User: The target is an NlpC/P60 family protein from Hyphomicrobiales: MSASFDQIVAEAKSWIGVKFKKGGRDRMGVDCIGLLVNVGRSCGIEINDTTEYSFDPEPAKFQQLVYGQTDPMPFQGLKPGSIILLRQSIFPMHTGILSRDAHGRLSVINANLHKRQVVEQPYTDWKDMVISLRSYKGVV

The starting nanobody, numbered sequentially, is: QVQLVESGGGLVQPGGRLRLSCAASGFTSSIVIMQWYRQSPGTERELVAAIEIRDGIADYGDSVKGRFTISRDNAKTTVYLEMNSLKPEDTATYYCSAITRRNFYWGRGTQVTVSS

Model: All structures and outcomes here are computed from models of the interface, not measured.

User: The first round puts glutamate in place of Arg102 and glycine in place of Asn103, in the binder's CDR3. Arg102 rests on target Pro72 and makes a backbone hydrogen bond to Arg134, while Asn103 grazes target Tyr67. What happens?

Model: Predicted affinity is about unchanged, so the starting nanobody remains the working design. Glu102 keeps the backbone bond but leaves target Pro72, and binder Arg101 loses its bond to target Ser132. A positive charge at 102 seems dispensable.

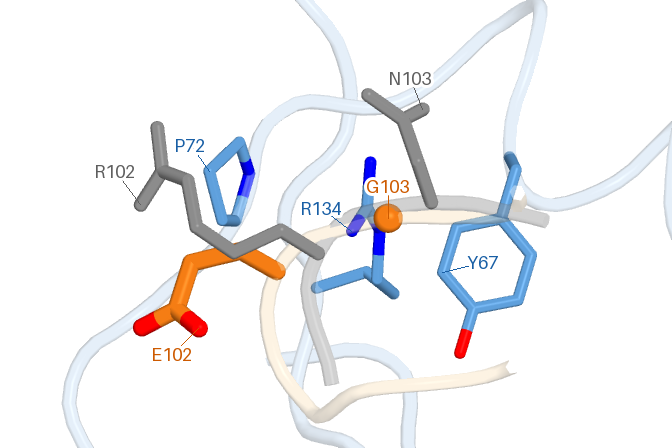
Glu102 and Gly103 by target Tyr67, Pro72 and Arg134, with old side chains gray, new ones orange and target residues blue. Dashes in these pictures mark polar contacts in a single prediction; a bond that most other predictions lack is treated as absent in the text.

User: What about methionine in place of Ile99, the CDR3 residue against target Gln63, Tyr67 and Met93?

Model: The change is predicted to impair binding. No reliable bound arrangement emerges, so contacts cannot explain why.

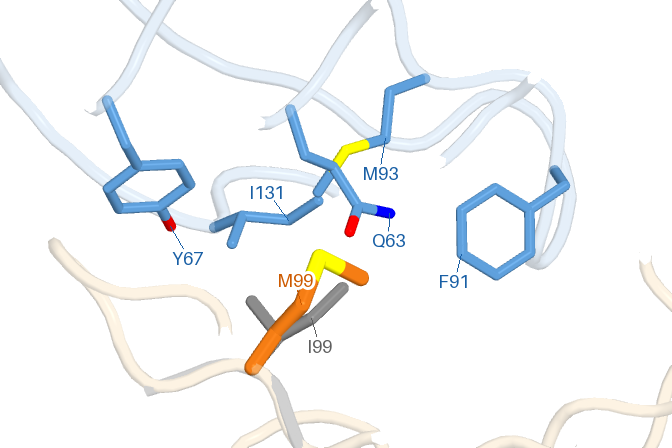
Met99, overlaid on the earlier pose, near target Gln63, Tyr67 and Met93.

User: And leucine in place of Phe104? This CDR3 ring lies on the target's helical Gln63, Gln64 and Tyr67.

Model: Predicted affinity increases, and Leu104 enters the working design. It touches the same residues, so a smaller, nonaromatic hydrophobe may simply fit the helix better.

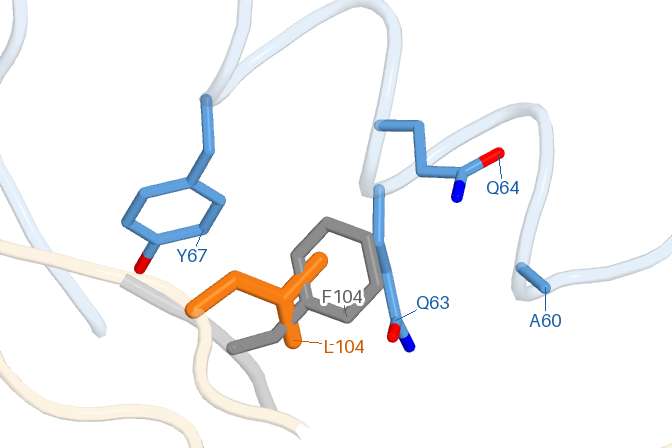
Leu104 beside target Gln63, Gln64 and Tyr67.

User: In CDR2, serine goes in place of Ala50 and glutamate in place of Ile57. Ala50 sits against target Ile90 and Phe91, and Ile57 brushes that same Ile90.

Model: Predicted affinity decreases sharply, and the complex cannot be modelled reliably. Polar groups may suit this hydrophobic loop poorly, though neither change is isolated.

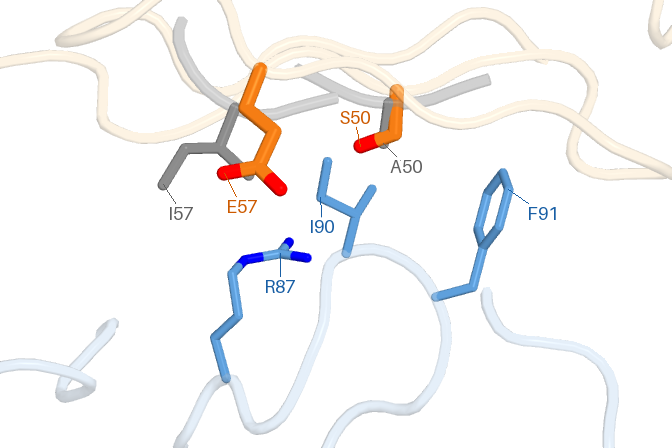
Ser50 and Glu57 near target Arg87, Ile90 and Phe91.

User: How does phenylalanine fare in place of Ile99, which now leans on target Tyr67?

Model: It is predicted to impair binding severely. The nanobody's placement becomes uncertain, perhaps because a rigid ring fits badly here.

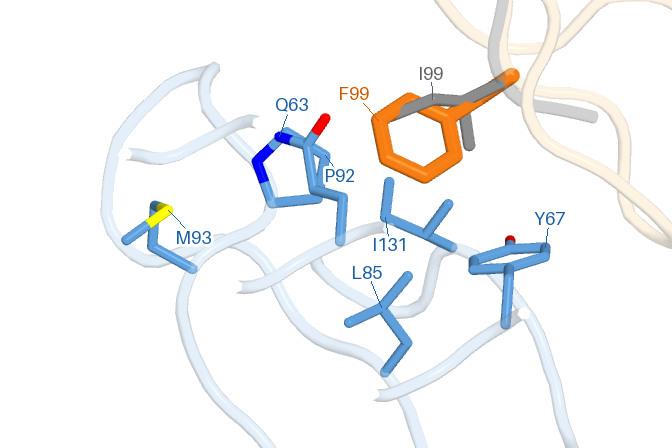
Phe99 among target Gln63, Tyr67, Met93 and Ile131.

User: Next come valine in place of CDR1's Ile33, which touches target Ile131, and isoleucine in place of Arg102, which meets target Pro72 and Arg134.

Model: Predicted affinity probably decreases, and the pair is dropped. Ile102 preserves both contacts, whereas Val33 leaves target Ile131 and only skims Ile90. That lost packing may be the cost.

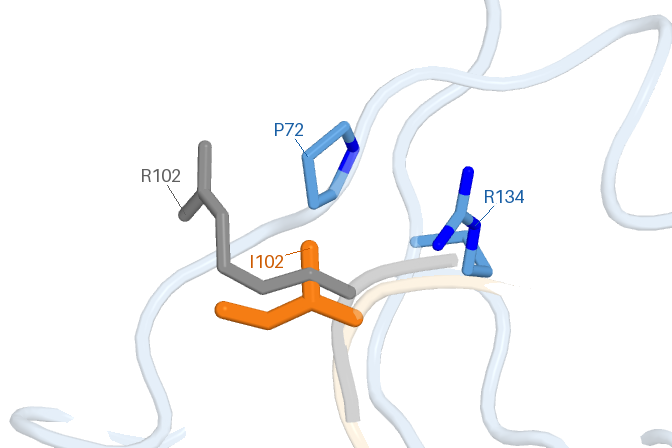
Ile102 beside target Pro72 and Arg134.

User: What of leucine in place of Asp59, a CDR2 residue lying against target Ile90 and Phe91?

Model: A large decrease in predicted affinity follows, with no dependable complex to inspect. Hydrophobic neighbors apparently do not make this a site for a hydrophobic side chain.

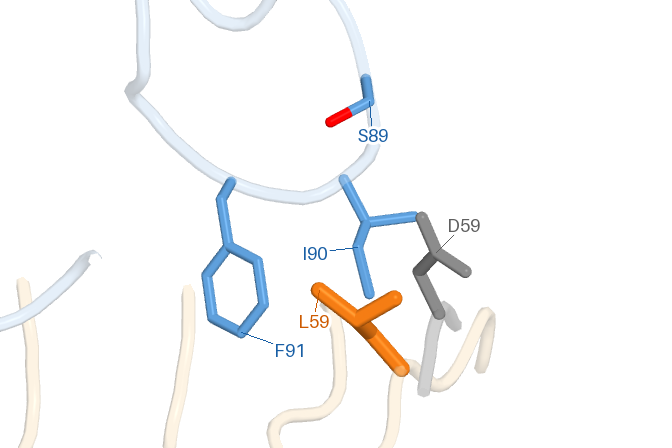
Leu59 near target Ser89, Ile90 and Phe91.

User: And methionine in place of Asp59, against those same target residues?

Model: This too is predicted to impair binding greatly. Met59 retains only target Phe91, which loses binder Leu47 and gains binder Ile33. The short, polar aspartate may suit the loop's edge better.

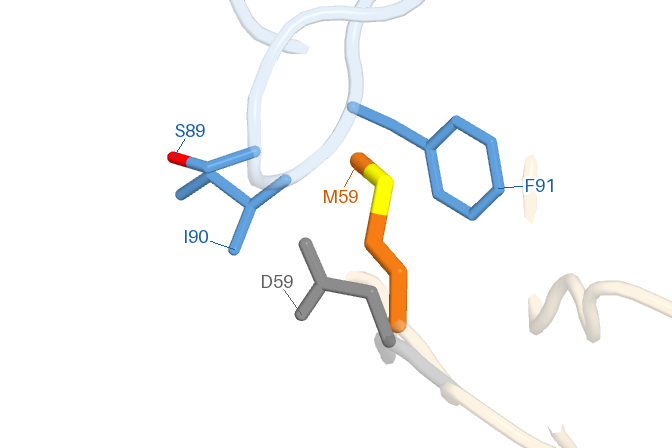
Met59 near target Ser89, Ile90 and Phe91.

User: This round has isoleucine in place of Ala50, next to target Ile90 and Phe91, and phenylalanine in place of CDR3's Arg101, which rests on target Phe75.

Model: Predicted affinity decreases steeply, leaving no trustworthy binding geometry. Crowding at 50 is plausible, but either change could be responsible.

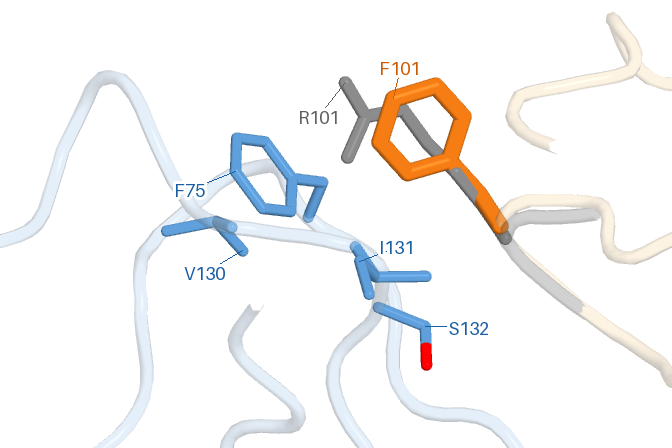
Phe101, overlaid on the earlier pose, near target Phe75, Ile131 and Ser132.

User: Consider glycine in place of CDR2's Asp55, which has no stable target contact, and aspartate in place of Arg102, which meets target Pro72 and Arg134.

Model: Together they are predicted to impair binding. Gly55 finds no steady partner, Asp102 keeps only the backbone bond, and binder Glu52 loses a salt bridge to target Arg87. Glutamate at 102 also gave up Pro72 without evident cost, so the disturbance in CDR2 may matter more.

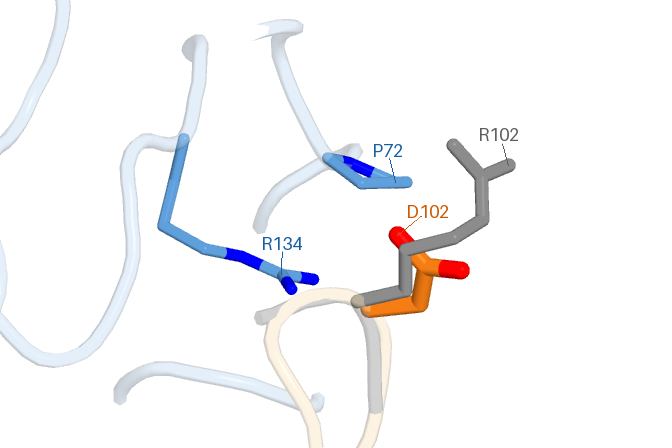
Asp102 beside target Pro72 and Arg134.

User: What about methionine in place of Ile99 together with leucine in place of Arg102? The old residues touch target Tyr67, and target Pro72 and Arg134, respectively.

Model: Predicted affinity increases greatly, and both join Leu104 in the working design. Met99 spans target Gln63, Tyr67, Met93 and Ile131, Leu102 keeps arginine's contacts, and binder Asp59 gains a hydrogen bond to the backbone of target Phe91. Flexible methionine may fill the site while leucine suits the proline ring. Yet methionine alone fared worse earlier, so any benefit seems to depend on Leu102, Leu104 or both.

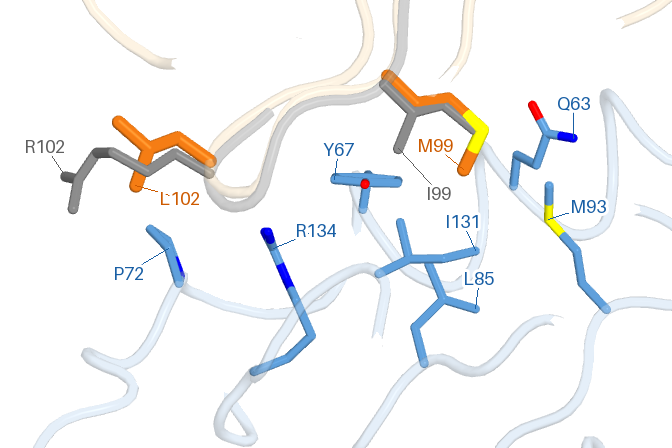
Met99 and Leu102 with target Gln63, Tyr67, Pro72, Met93, Ile131 and Arg134.

User: In CDR2, aspartate goes in place of Glu52 and valine in place of Ile57. Glu52 lies against target Arg87 and Ile90, which Ile57 only grazes.

Model: The pair is predicted to improve binding and is carried forward. Binder Asp52 and Asp55 form salt bridges with target Arg87, Val57 settles against target Arg87 and Ile90, and binder Arg54 bonds to the backbone of target Val130. Shorter side chains may let CDR2 close around the arginine, though their separate contributions are unknown.

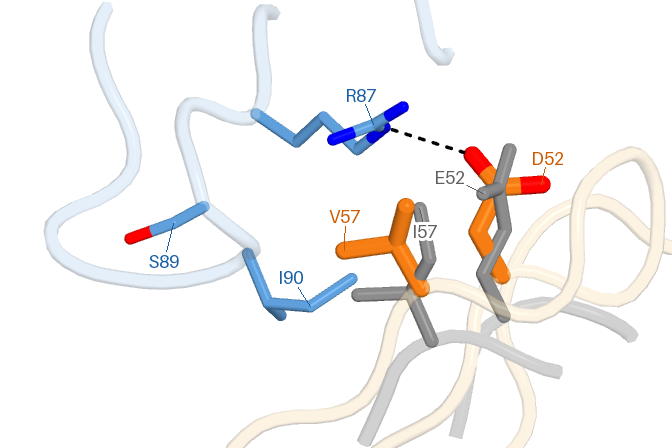
Asp52 and Val57 by target Arg87, Ser89 and Ile90.

User: What does tyrosine do in place of Met99, amid target Gln63, Tyr67, Met93 and Ile131?

Model: Predicted affinity decreases markedly. Tyr99 keeps those partners and adds a hydrogen bond to Gln63, but binder Ile33, Tyr37 and Leu47 lose target Arg87, Ala60 and Pro59, respectively. The ring may wedge the surfaces apart.

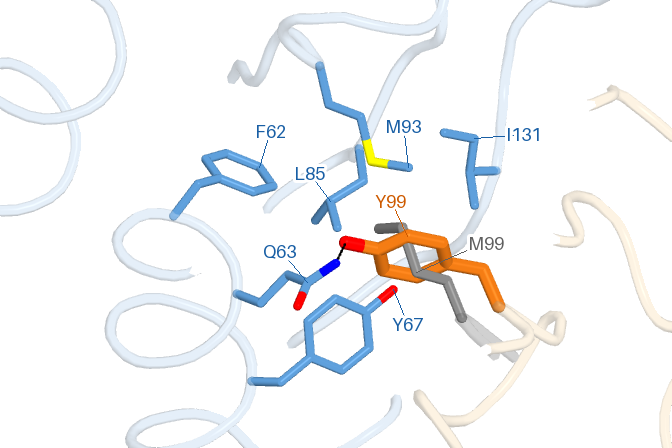
Tyr99 among target Gln63, Tyr67, Met93 and Ile131.

User: And leucine in place of Asp59, now that the aspartate touches target Ile90 and Phe91 and also bonds to the latter's backbone?

Model: Again it is predicted to impair binding severely. Leu59 touches both residues but cannot make that hydrogen bond, a likely part of the cost. Binder Ile33, Val57 and Arg101 also lose contacts.

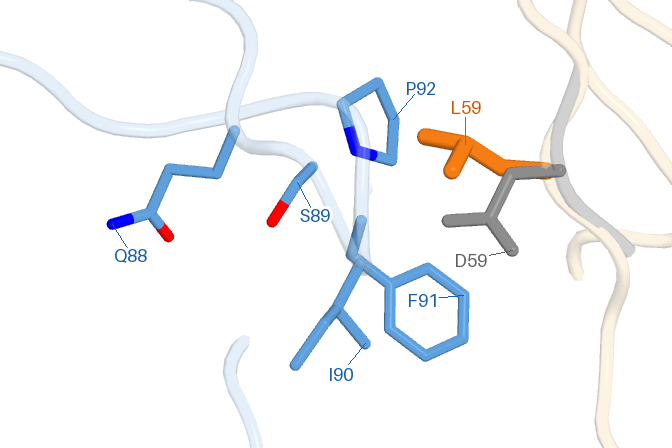
Leu59 by target Ser89, Ile90, Phe91 and Pro92.

User: Next are glutamate in place of Asp52, the salt-bridge partner of target Arg87, and tyrosine in place of Asn103, which skims target Tyr67 and Arg134.

Model: The decrease in predicted affinity is large. Glu52 keeps the bridge and Tyr103 reaches target Pro72, but binder Val32 and Ile33 lose target Ile131, and Ile33 also leaves Arg87. Either larger side chain might displace CDR1.

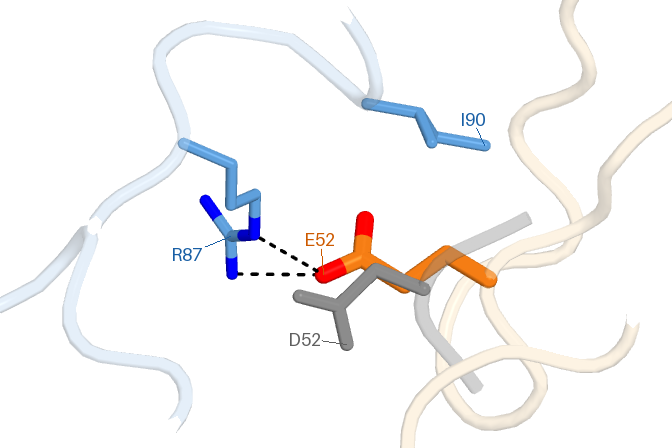
Glu52 beside target Arg87 and Ile90.

User: How about lysine in place of Met99, against target Gln63, Tyr67, Met93 and Ile131?

Model: Predicted affinity decreases sharply, and no convincing complex emerges. Lysine is similarly flexible, but burying its charge among largely nonpolar neighbors is probably costly.

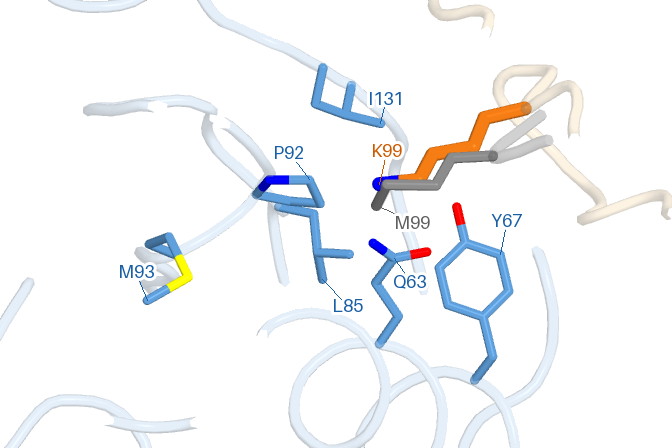
Lys99 among target Tyr67, Leu85, Met93 and Ile131.

User: What about glutamine in place of Asp52, which pairs with target Arg87, and phenylalanine in place of Asp59, which meets target Ile90 and Phe91?

Model: They are predicted to impair binding greatly, and the bound arrangement is unresolved. Glutamine lacks the charge for the salt bridge and phenylalanine cannot supply the hydrogen bond, so both may contribute.

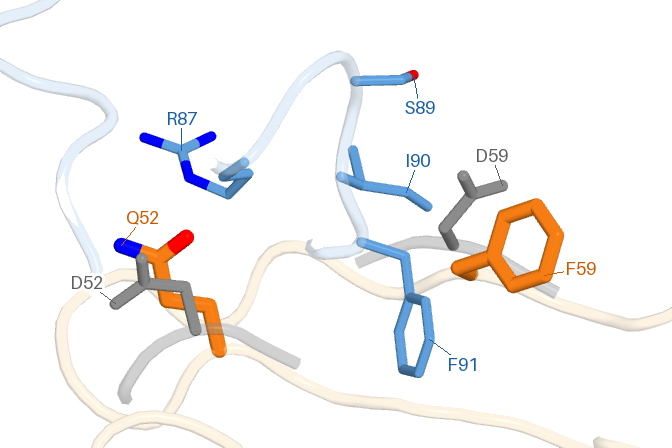
Gln52 and Phe59 near target Arg87, Ile90 and Phe91.

User: Which design comes out best, and what does this target want?

Model: The best carries Asp52, Val57, Met99, Leu102 and Leu104, and its predicted binding is far better than the starting nanobody's: QVQLVESGGGLVQPGGRLRLSCAASGFTSSIVIMQWYRQSPGTERELVAAIDIRDGVADYGDSVKGRFTISRDNAKTTVYLEMNSLKPEDTATYYCSAMTRLNLYWGRGTQVTVSS

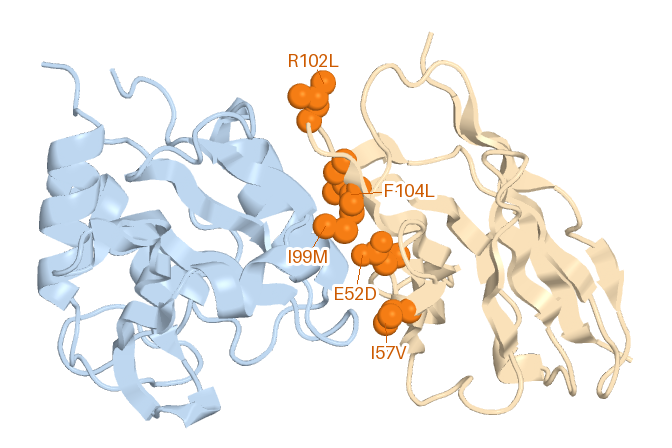
The whole final complex, target pale blue and binder pale orange, with changed side chains as orange spheres.

In CDR3, the predictions favor nonaromatic hydrophobes in combination: leucine at 104 on the target helix, leucine at 102 on target Pro72, and methionine at 99 reaching target Tyr67, Met93 and Ile131. The backbone of binder residues 100 to 102 bonds to target Tyr67, Ser132 and Arg134.

In CDR2, they favor compact side chains: aspartates at 52 and 55 facing target Arg87, alanine at 50 and valine at 57 on the target's Ile90–Phe91 loop, and aspartate at 59 bonding to that loop's backbone. Binder Val32 and Ile33 cover target Ile131, while binder Gln35, Tyr37, Leu47 and Trp106 hold the helix around target Pro59, Ala60 and Gln63.

The predictions disfavor rings or lysine at binder position 99 and hydrophobic replacements at 59. Less certainly, since the changes came in pairs, they also disfavor replacing Ala50 or lengthening Asp52. A new local contact is not expected to help if it costs packing elsewhere.